What changes a modelled antibody's fit to a putative addiction module antidote protein

The target is a putative addiction module antidote protein from Bacteria: MPTISHDESMAQVFREDPAYALDLLNSILEDGEPAELLIALRQMTKAFGGVQAVAESSGLNATQLYRTLSADGNPALSTLTAILKTMGLRLAVTPVKAA
The starting design is an antibody with a heavy and a light chain, each numbered in sequence from its own first residue: VH: EVQLVESGGGLIQPGGSLRLSCAASGLKYRYAEYSWVRQAPGKGLEWVSVIFYSQLTSYADSVKGRFTISRDNSKNTLYLQMNSLRAEDTAVYYCARFGVVRSSWGQGTLVTVSS VL: DIQMTQSPSSLSASVGDRVTITCQASQDISNYLNWYQQKPGKAPKLLIYDVMFLATGVPSRFSGSGSGTDFTFTISSLQPEDIATYYCQQKYKSIFTFGQGTRLEIK

Here is the predicted structure of the unmutated complex.
Amino acid sequence: MPTISHDESMAQVFREDPAYALDLLNSILEDGEPAELLIALRQMTKAFGGVQAVAESSGLNATQLYRTLSADGNPALSTLTAILKTMGLRLAVTPVKAA
Amino acid sequence: EVQLVESGGGLIQPGGSLRLSCAASGLKYRYAEYSWVRQAPGKGLEWVSVIFYSQLTSYADSVKGRFTISRDNSKNTLYLQMNSLRAEDTAVYYCARFGVVRSSWGQGTLVTVSS
Amino acid sequence: DIQMTQSPSSLSASVGDRVTITCQASQDISNYLNWYQQKPGKAPKLLIYDVMFLATGVPSRFSGSGSGTDFTFTISSLQPEDIATYYCQQKYKSIFTFGQGTRLEIK
Repeated sequence: MPTISHDESMAQVFREDPAYALDLLNSILEDGEPAELLIALRQMTKAFGGVQAVAESSGLNATQLYRTLSADGNPALSTLTAILKTMGLRLAVTPVKAA
Repeated sequence: EVQLVESGGGLIQPGGSLRLSCAASGLKYRYAEYSWVRQAPGKGLEWVSVIFYSQLTSYADSVKGRFTISRDNSKNTLYLQMNSLRAEDTAVYYCARFGVVRSSWGQGTLVTVSS
Repeated sequence: DIQMTQSPSSLSASVGDRVTITCQASQDISNYLNWYQQKPGKAPKLLIYDVMFLATGVPSRFSGSGSGTDFTFTISSLQPEDIATYYCQQKYKSIFTFGQGTRLEIK
């Protein structure tokens, strides 16, 4: 069983605990680096079965989607929105927490 | 930043058991996977085991069936239970977090398995 | 397990030299390849992740390239503080195998 890639291992973690996936995304958005966000989104896209759907709605093939979710990627807003939709999520804004 | 401190190393006879602990602190402990990595004296790094937040685990072939990794998220602590120890298990054992853009490592704890 | 073989096992070079270390995997690992630096008496430090991306705070003289089974790590201009042992690590399987290491010394 545990002879799968790291991305596949993380995808399994996210499938088993979607609340953790949400918490991780928000933690990265709070004080993480862009590369962390992109790689997490790649793993979550794999986890929630949205690779073809996200690629299709973004005008990308699977290889292009993988590349745009690499550490130096720059995904379009439509790609980000499509990924979040596969997770049952949407973008929202909250005030920056005051000290 | 995650800070990691290993403990529990020592001298043990072959066939014995030992439990290593790794105390983790920092803002992101629960959003990372953790590994044990060992280094025999004068040798290279050898990955031993990984545990994910979901308690999913994996082991190197050399330790399967003898070692068990676990984590207690309420105590922010990682463990390695080592059974049926052999001379070749002698090493400094590091607790490590393999993050995306950086890694965090403890200073290591020495385990010596010798008659 | 995936075997990771580094070349050379040790290497001596002068300050300012270009240093190249290679890593070969026993099977295709795509781009799931990291490089670590371990200075004497210290824990390892991540330098490069996913073949070519610098970890946070790592100087630009370090670089990586490759894919599949053959990977290269380069220091463009060797500095005195780069004395260390360098390891590649695969993350393709849940078993995270390290190469045997390359010990780098300054002449």
Every structure and every binding effect described here is a model's prediction, not a measurement, and experiments could turn out differently.

1. In the starting design, which is the first current lead, heavy Ser54 in CDR-H2 rests against the target's Val13, and light Lys93 in CDR-L3 lies against its Thr3. How would heavy p.Ser54Asn + light p.Lys93Asp change the interaction with the target? It is predicted to strengthen it, so both mutations enter the current lead. Heavy Asn54 keeps Val13 and adds packing and a hydrogen bond to Glu16, while light Asp93 stays against Thr3. Asparagine's larger polar side chain probably helps it reach Glu16, but the two mutations are not tested apart.

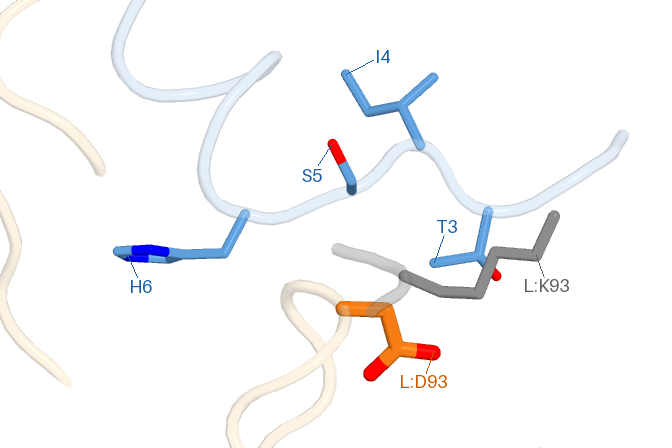
Close-up of light p.Lys93Asp with target Thr3, Ile4, Ser5 and His6; the old side chain is gray, the new one orange and the target's residues blue. Throughout, dashed lines are the polar contacts of just the one model drawn; the discussion ignores those that don't recur across predictions.

2. Heavy Gly99 in CDR-H3 has no steady contact with the target; its neighbour heavy Val100 packs against Ala35, Glu36 and Ile39, and light Ser94 in CDR-L3 hydrogen-bonds to Ser9. I'd be much obliged if you could tell me whether heavy p.Gly99Arg + heavy p.Val100Ala + light p.Ser94Val improves the affinity of this binder for the target. No, predicted affinity drops, and none of the three is kept. Heavy Arg99 does form a salt bridge with Glu36, and light Val94 settles against Ile4. Heavy Ala100, however, holds only Ile39, probably because alanine is smaller than valine. Which mutation costs most is not shown.

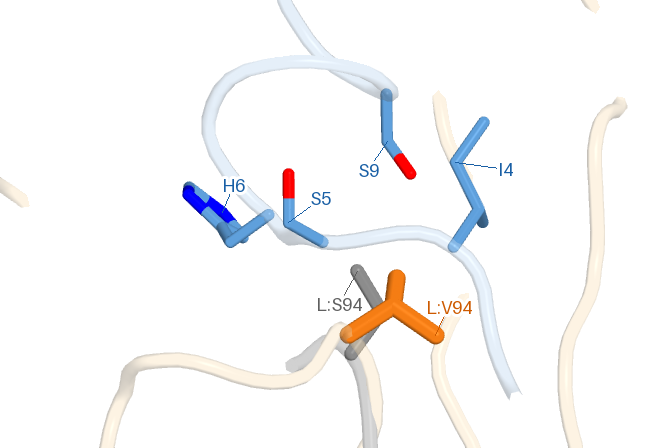
Close-up of light p.Ser94Val with target Ile4, Ser5, His6 and Ser9.

3. Heavy Ala32 in CDR-H1 touches the target's Met10 and Tyr20 and hydrogen-bonds to Tyr20 through its backbone. Heavy Tyr53 in CDR-H2 also lies on Tyr20, and heavy Val100 covers Ala35, Glu36 and Ile39. Hypothetically, would heavy p.Ala32Phe + heavy p.Tyr53Ile + heavy p.Val100Asn make this binder worse at binding the target or better? Worse, by prediction, and the current lead stands. Heavy Phe32 keeps only Met10, heavy Ile53 meets Val13 and Tyr20, and heavy Asn100 trades Ala35 and Glu36 for a hydrogen bond to Gln43. Heavy Phe52 also loses His6, Met10 and Val13. Phenylalanine is far bulkier than alanine, so crowding at position 32 is a possible cause.

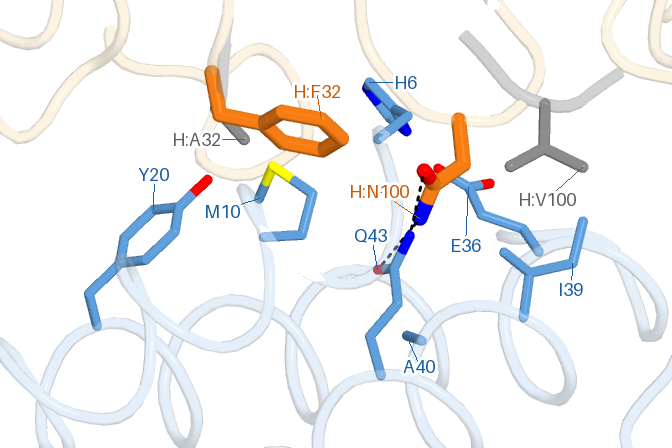
Close-up of heavy p.Val100Asn and heavy p.Ala32Phe with target His6, Met10, Tyr20, Glu36, Ile39, Ala40 and Gln43.

4. Heavy Arg30 in CDR-H1 forms salt bridges with the target's Asp31 and Glu36 and a hydrogen bond to the backbone of Ser27. Heavy Tyr53 lies on Tyr20, and light Asp93 on Thr3. If the binder carried heavy p.Arg30Tyr + heavy p.Tyr53Pro + light p.Asp93Ser, would its binding to the target get stronger? No, it is expected to weaken instead, and the mutant is set aside. Heavy Tyr30 only grazes Tyr20 and Asp23, heavy Pro53 moves to Val13, and light Ser93 still meets Thr3. Tyrosine has no positive charge to pair with the two acids, which may account for part of the loss.

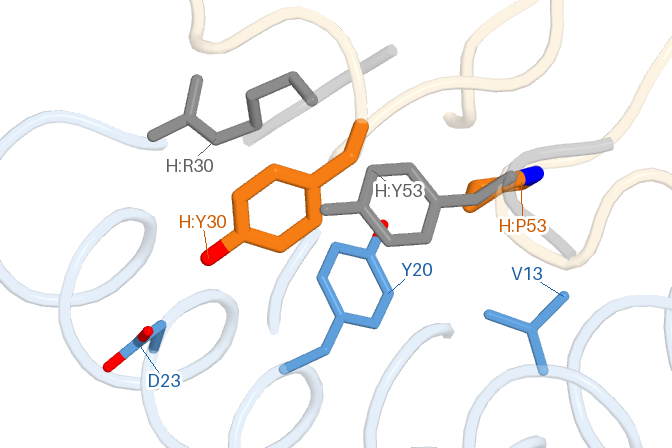
Close-up of heavy p.Arg30Tyr and heavy p.Tyr53Pro with target Val13, Tyr20 and Asp23, the old binder laid onto the new pose.

5. Heavy Arg30 holds the same three partners as before, heavy Arg102 in CDR-H3 pairs with the target's Glu33 and Glu36, and light Ile95 in CDR-L3 sits on Thr3. Describe the binding consequence of the heavy p.Arg30Gln + heavy p.Arg102Tyr + light p.Ile95Glu variant. Decline, as modelled; the current lead is unchanged. Heavy Gln30 finds no steady partner, heavy Tyr102 has only a glancing contact with Glu36, and light Glu95 has little more with Thr3. Two positive charges facing acidic residues are gone, a likely though unisolated cause.

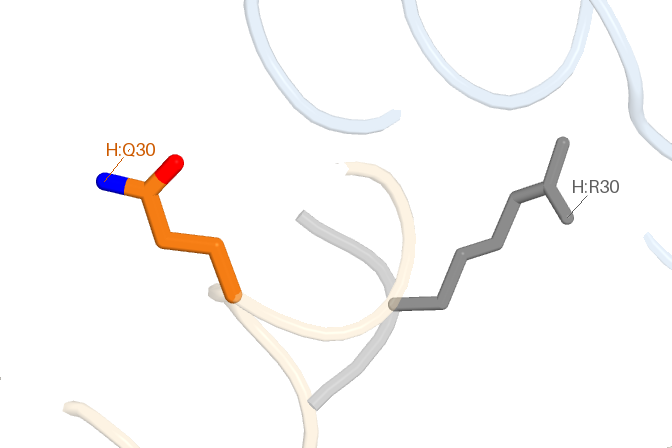
Close-up of heavy p.Arg30Gln, the old binder laid onto the new pose, with no target residue close enough to be drawn.

6. Three neighbours in CDR-H2 change here. Heavy Phe52 covers the target's His6, Ser9, Met10 and Val13; heavy Tyr53 lies on Tyr20; heavy Asn54 touches Val13 and hydrogen-bonds to Glu16. Classify the effect of heavy p.Phe52Glu + heavy p.Tyr53Leu + heavy p.Asn54Arg on binding to the target as increased, decreased, or unchanged. Decreased, and by a wide margin in the prediction, so nothing is carried forward. The whole pose shifts. Heavy Glu52 retains only Met10, heavy Leu53 keeps Tyr20, and heavy Arg54 gains a salt bridge with Asp17 but loses Glu16. A charged glutamate is probably a poor stand-in for a large nonpolar ring.

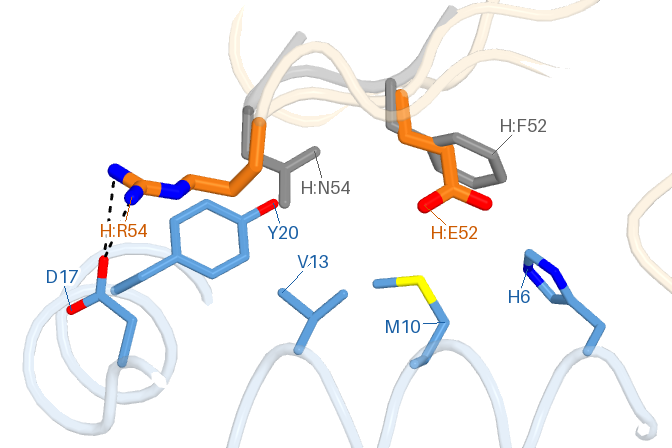
Close-up of heavy p.Phe52Glu and heavy p.Asn54Arg with target His6, Met10, Val13, Asp17 and Tyr20, the old binder laid onto the new pose.

7. Heavy Arg30 still bridges the target's Asp31 and Glu36, heavy Val100 packs against Ala35, Glu36 and Ile39, and light Tyr32 in CDR-L1 hydrogen-bonds to Asp7. How would heavy p.Arg30Phe + heavy p.Val100Ile + light p.Tyr32Trp change the interaction with the target? It is predicted to weaken it greatly, and the current lead remains. Heavy Phe30 has no steady contact, heavy Ile100 gives up Ala35, and light Trp32 lies against Asp7 and Arg42 without the hydrogen bond. Phenylalanine cannot replace arginine's charge, which may contribute.

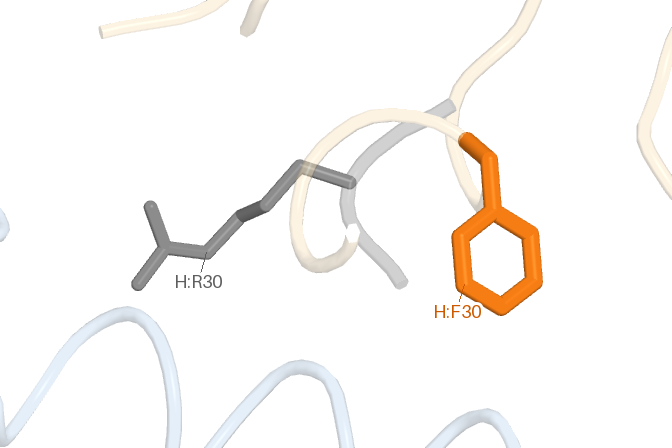
Close-up of heavy p.Arg30Phe, the old binder laid onto the new pose, with no target residue close enough to be drawn.

8. Heavy Arg30 and heavy Tyr53 keep the target contacts already described, and light Lys91 in CDR-L3 sits on His6. I'd be much obliged if you could tell me whether heavy p.Arg30Tyr + heavy p.Tyr53Pro + light p.Lys91Leu improves the affinity of this binder for the target. No, predicted affinity drops sharply, and the mutant is not kept. The pose shifts, heavy Tyr30 finds no steady contact, and heavy Pro53 turns to Val13. Light Leu91 still covers His6 and adds a hydrogen bond between the two backbones. Losing arginine's charge again looks costly, but the contacts do not explain why the drop is so large.

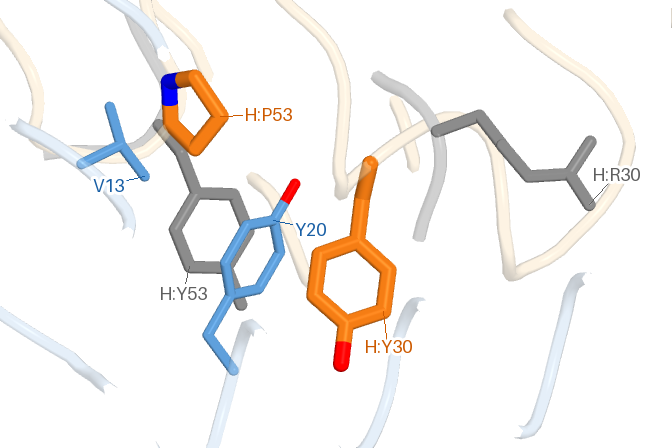
Close-up of heavy p.Arg30Tyr and heavy p.Tyr53Pro with target Val13 and Tyr20, the old binder laid onto the new pose.

9. Heavy Tyr53 lies on the target's Tyr20, light Thr56 in CDR-L2 only just reaches Glu33, light Asp93 meets Thr3, and light Phe96 in CDR-L3 covers His6. Hypothetically, would heavy p.Tyr53Met + light p.Thr56Tyr + light p.Asp93Ala + light p.Phe96Ile make this binder worse at binding the target or better? Much worse, according to the model, and all four are dropped. Heavy Met53 keeps Tyr20 and light Tyr56 is no closer to Glu33, but light Ala93 merely brushes Ile4 and light Ile96 has no steady contact. Alanine's smaller side chain probably explains the loss of Thr3, though not the full size of the drop.

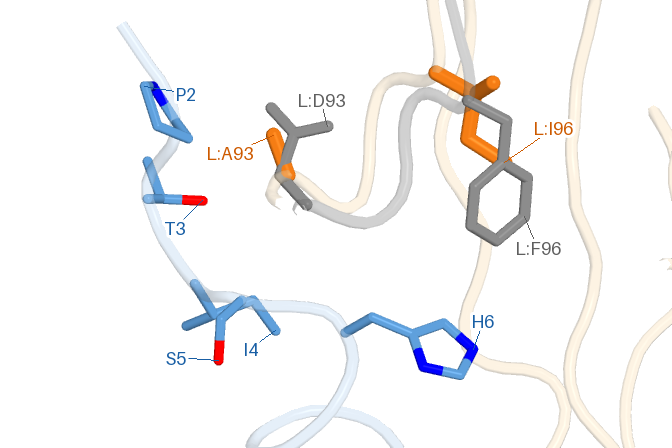
Close-up of light p.Asp93Ala and light p.Phe96Ile with target Pro2, Thr3, Ile4, Ser5 and His6.

10. Heavy Glu33 in CDR-H1 packs against the target's His6 and hydrogen-bonds to it, while light Tyr92 in CDR-L3 shares a backbone-to-backbone hydrogen bond with the same residue. Heavy Tyr53 lies on Tyr20 and light Asp93 on Thr3. If the binder carried heavy p.Glu33Met + heavy p.Tyr53Glu + light p.Tyr92Leu + light p.Asp93Ser, would its binding to the target get stronger? No, it is predicted to weaken badly, and the current lead holds. Heavy Met33 keeps the packing on His6 but not the hydrogen bond, as might be expected of a nonpolar side chain. Light Leu92 shifts its backbone bond to Ser5, while heavy Glu53 and light Ser93 keep their old neighbours. The separate costs are unknown.

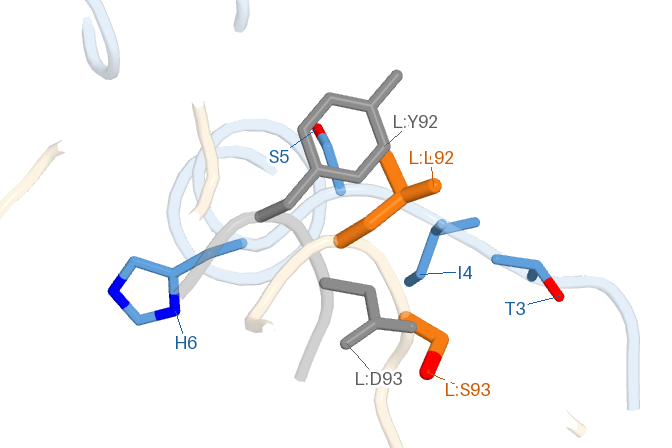
Close-up of light p.Tyr92Leu and light p.Asp93Ser with target Thr3, Ile4, Ser5 and His6.

11. Heavy Tyr31 in CDR-H1 has only a faint contact with the target's Tyr20, and heavy Tyr53 lies on that same residue. Heavy Gly99 and light Ala55 in CDR-L2 have no steady contact. Describe the binding consequence of the heavy p.Tyr31Leu + heavy p.Tyr53Pro + heavy p.Gly99Arg + light p.Ala55Asp variant. Improvement, as predicted, and all four mutations join the current lead. Heavy Leu31 now nestles against Tyr20, Asp23 and Leu24, and heavy Pro53 against Val13 and Tyr20. Heavy Arg99 bridges Asp31 and Glu36, hydrogen-bonds to Ser27 and its backbone, and covers Leu24 and Ile28. Light Asp55 still touches nothing steadily. Arginine's positive charge suits the two acids, a probable but unisolated source of the gain.

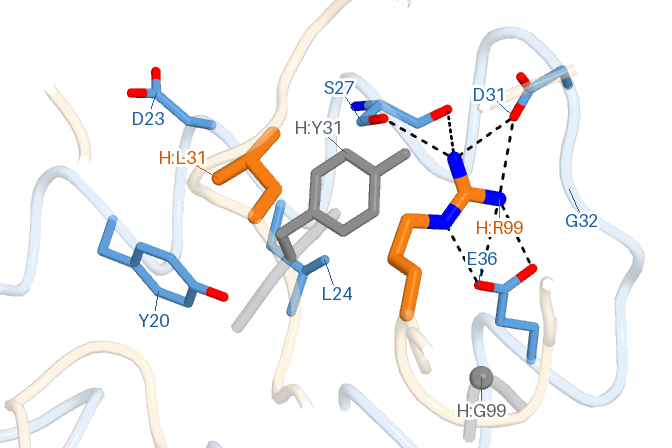
Close-up of heavy p.Gly99Arg and heavy p.Tyr31Leu with target Tyr20, Asp23, Leu24, Ser27, Asp31, Gly32 and Glu36, the old binder laid onto the new pose.

12. Heavy Arg99 now holds the target's Leu24, Ser27, Ile28, Asp31 and Glu36, whereas light Lys91 only skims His6. Classify the effect of heavy p.Arg99Asn + light p.Lys91Gln on binding to the target as increased, decreased, or unchanged. Decreased, by a large predicted margin, so neither is kept. Heavy Asn99 is left with a marginal contact to Glu36, and light Gln91 skims His6 much as lysine did. Asparagine is shorter and uncharged, so the lost salt bridges are the likelier cause.

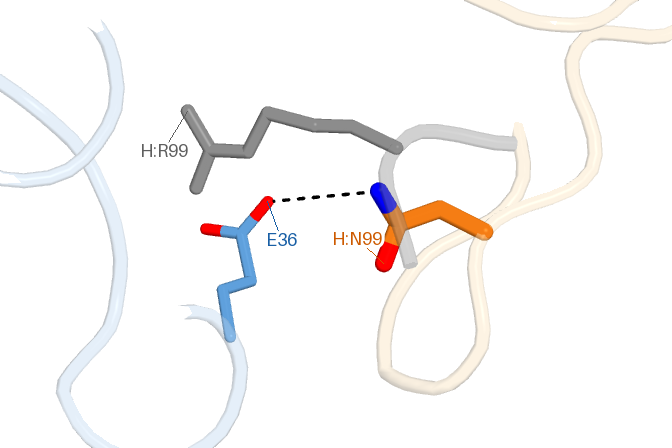
Close-up of heavy p.Arg99Asn with target Glu36, the old binder laid onto the new pose.

13. Heavy Arg30 now forms its salt bridge with the target's Asp23, heavy Phe52 covers His6, Ser9 and Met10, and light Lys91 lightly meets His6. How would heavy p.Arg30Trp + heavy p.Phe52Trp + light p.Lys91Arg change the interaction with the target? It is expected to weaken it, and the current lead stays. Heavy Trp30 has no steady contact, heavy Trp52 exchanges Met10 for Val13, and light Arg91 gains a hydrogen bond to His6. Uncharged tryptophan cannot pair with Asp23, which may outweigh that gain.

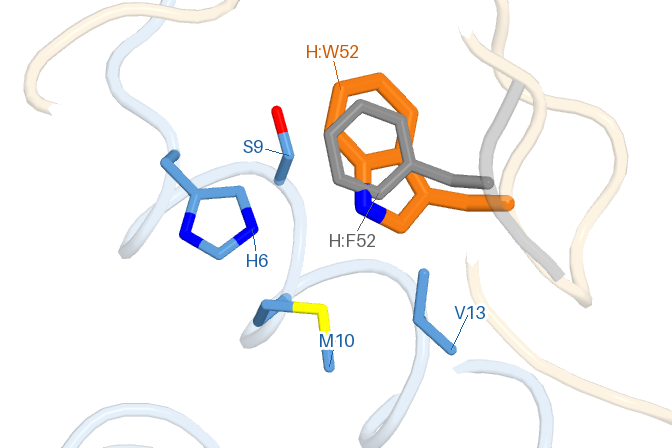
Close-up of heavy p.Phe52Trp with target His6, Ser9, Met10 and Val13.

14. Heavy Lys28 in CDR-H1 pairs with the target's Glu30 and touches Ser27, and heavy Arg99 keeps its wide set of partners. Heavy Arg102 hydrogen-bonds to the backbone of Asp31, and light Phe53 in CDR-L2 covers Ala71 and Asp72. I'd be much obliged if you could tell me whether heavy p.Lys28Arg + heavy p.Arg99Lys + heavy p.Arg102Ile + light p.Phe53Trp improves the affinity of this binder for the target. No, predicted affinity falls steeply, and none of the four is retained. The model does not settle on a trustworthy arrangement for this mutant, so its contacts cannot explain the result.

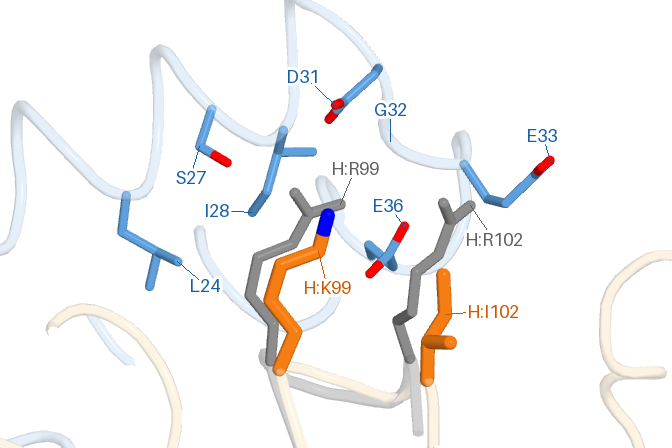
Close-up of heavy p.Arg99Lys and heavy p.Arg102Ile with target Leu24, Ser27, Ile28, Asp31, Gly32, Glu33 and Glu36.

15. Heavy Ser58 in CDR-H2 has no steady contact, and light Phe53 covers the target's Ala71 and Asp72. Light Ser94 hydrogen-bonds to Ser9 and to the backbone of Ile4, with a further backbone-to-backbone bond to Ile4. Hypothetically, would heavy p.Ser58Tyr + light p.Phe53Ala + light p.Ser94Val make this binder worse at binding the target or better? Better, the model predicts, and all three enter the current lead. Heavy Tyr58 and light Val94 both pack against Ile4, and the backbone pairing survives. Light Ala53 has only slight contact with Ala35 and Ala71. Nonpolar Ile4 probably welcomes the added nonpolar surface, though the three mutations are not separated.

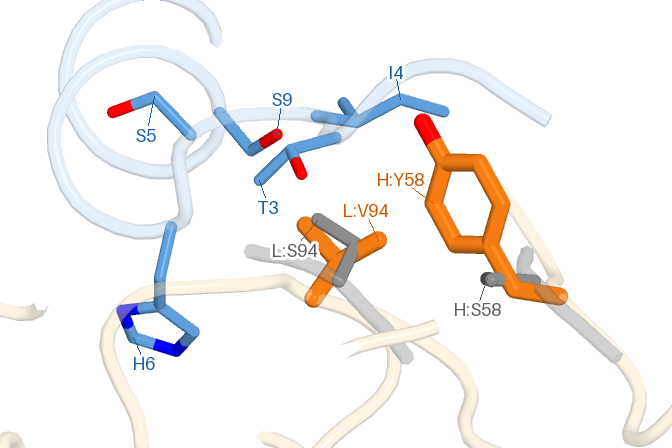
Close-up of light p.Ser94Val and heavy p.Ser58Tyr with target Thr3, Ile4, Ser5, His6 and Ser9.

16. Heavy Leu31 rests against the target's Tyr20, Asp23 and Leu24, heavy Asn54 touches Val13 and hydrogen-bonds to Glu16, heavy Arg99 bridges Asp31 and Glu36, and light Asp50 in CDR-L2 meets Ile39 and Ala71. If the binder carried heavy p.Leu31Met + heavy p.Asn54Tyr + heavy p.Arg99Lys + light p.Asp50Asn, would its binding to the target get stronger? No, it is predicted to weaken severely, and the mutant is discarded. Heavy Met31 keeps only Tyr20, heavy Tyr54 lies on Glu16 without the hydrogen bond, and light Asn50 holds its contacts. Heavy Lys99 still pairs with Asp31 but loses Glu36 and Leu24, so positive charge alone may not replace arginine.

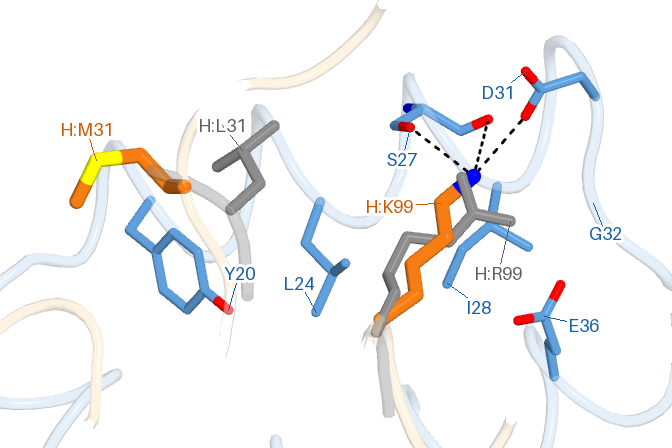
Close-up of heavy p.Arg99Lys and heavy p.Leu31Met with target Tyr20, Leu24, Ser27, Ile28, Asp31, Gly32 and Glu36.

17. Heavy Leu31 keeps its three neighbours, and heavy Phe52 covers the target's His6, Ser9 and Met10. Light Tyr32 packs against Asp7 and Arg42 and hydrogen-bonds to both, and light Val94 lies on Ile4. Describe the binding consequence of the heavy p.Leu31Met + heavy p.Phe52Ser + light p.Tyr32Phe + light p.Val94Glu variant. Decline, and a large one in the prediction; the current lead is not replaced. Heavy Met31 keeps only Tyr20, heavy Ser52 touches nothing steadily, light Phe32 keeps its packing but not its hydrogen bonds, and light Glu94 leaves Ile4 for Ser9. Serine is too small and polar to replace phenylalanine's packing, one probable cause among several.

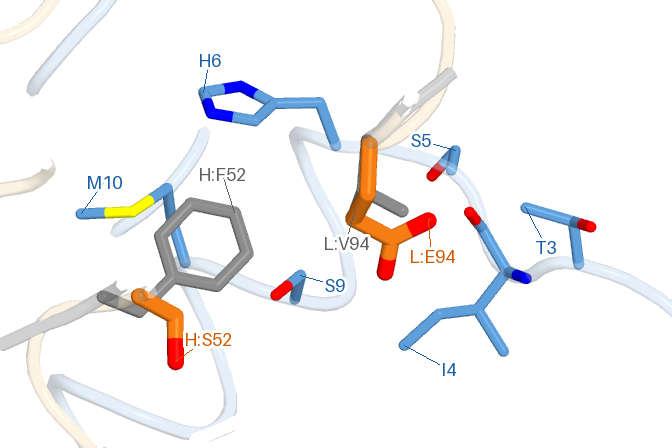
Close-up of light p.Val94Glu and heavy p.Phe52Ser with target Thr3, Ile4, Ser5, His6, Ser9 and Met10.

The best design overall is the mutant from paragraph 15, predicted to bind far better than the starting design: VH: EVQLVESGGGLIQPGGSLRLSCAASGLKYRLAEYSWVRQAPGKGLEWVSVIFPNQLTYYADSVKGRFTISRDNSKNTLYLQMNSLRAEDTAVYYCARFRVVRSSWGQGTLVTVSS VL: DIQMTQSPSSLSASVGDRVTITCQASQDISNYLNWYQQKPGKAPKLLIYDVMALDTGVPSRFSGSGSGTDFTFTISSLQPEDIATYYCQQKYDVIFTFGQGTRLEIK

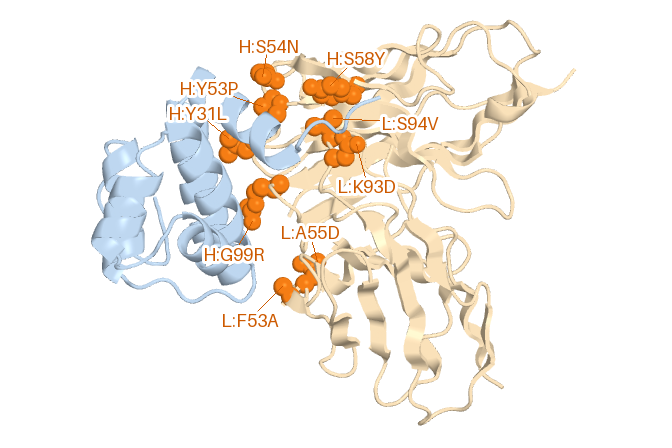
The whole final complex, with the target pale blue, the binder pale orange and the side chains that differ from the start as orange spheres.

What does this target want from a binder? Above all, the predictions favor positive charge opposite its acidic residues. Heavy Arg99 meets Asp31 and Glu36, heavy Arg30 meets Asp23, and heavy Arg102 meets Glu36. Every replacement tried for these arginines in the current lead belongs to a losing mutant, including lysine at 99. Yet arginine at 99 also appears in one losing combination, so it is no guarantee.

The predictions also favor nonpolar side chains of the right size. Heavy Phe52 covers His6, Ser9 and Met10, and glutamate, tryptophan and serine there all accompany losses. Heavy Val100 suits Glu36 and Ile39 better than alanine, asparagine or isoleucine appear to, and heavy Leu31 seems preferable to methionine beside Tyr20 and Leu24. Heavy Tyr58 and light Val94 serve Ile4, although valine at 94 loses in one combination and wins in another. Proline at heavy 53 is just as dependent on its company.

Polar contacts complete the picture: heavy Asn54 with Glu16, heavy Glu33 with His6, and light Tyr32 with Asp7 and Arg42. What the predictions advise against is stripping charge from heavy 30 or 99, or placing a charged or small polar residue at heavy 52. Because mutations always came in groups, each of these lessons is a lead to test one change at a time, not a settled rule.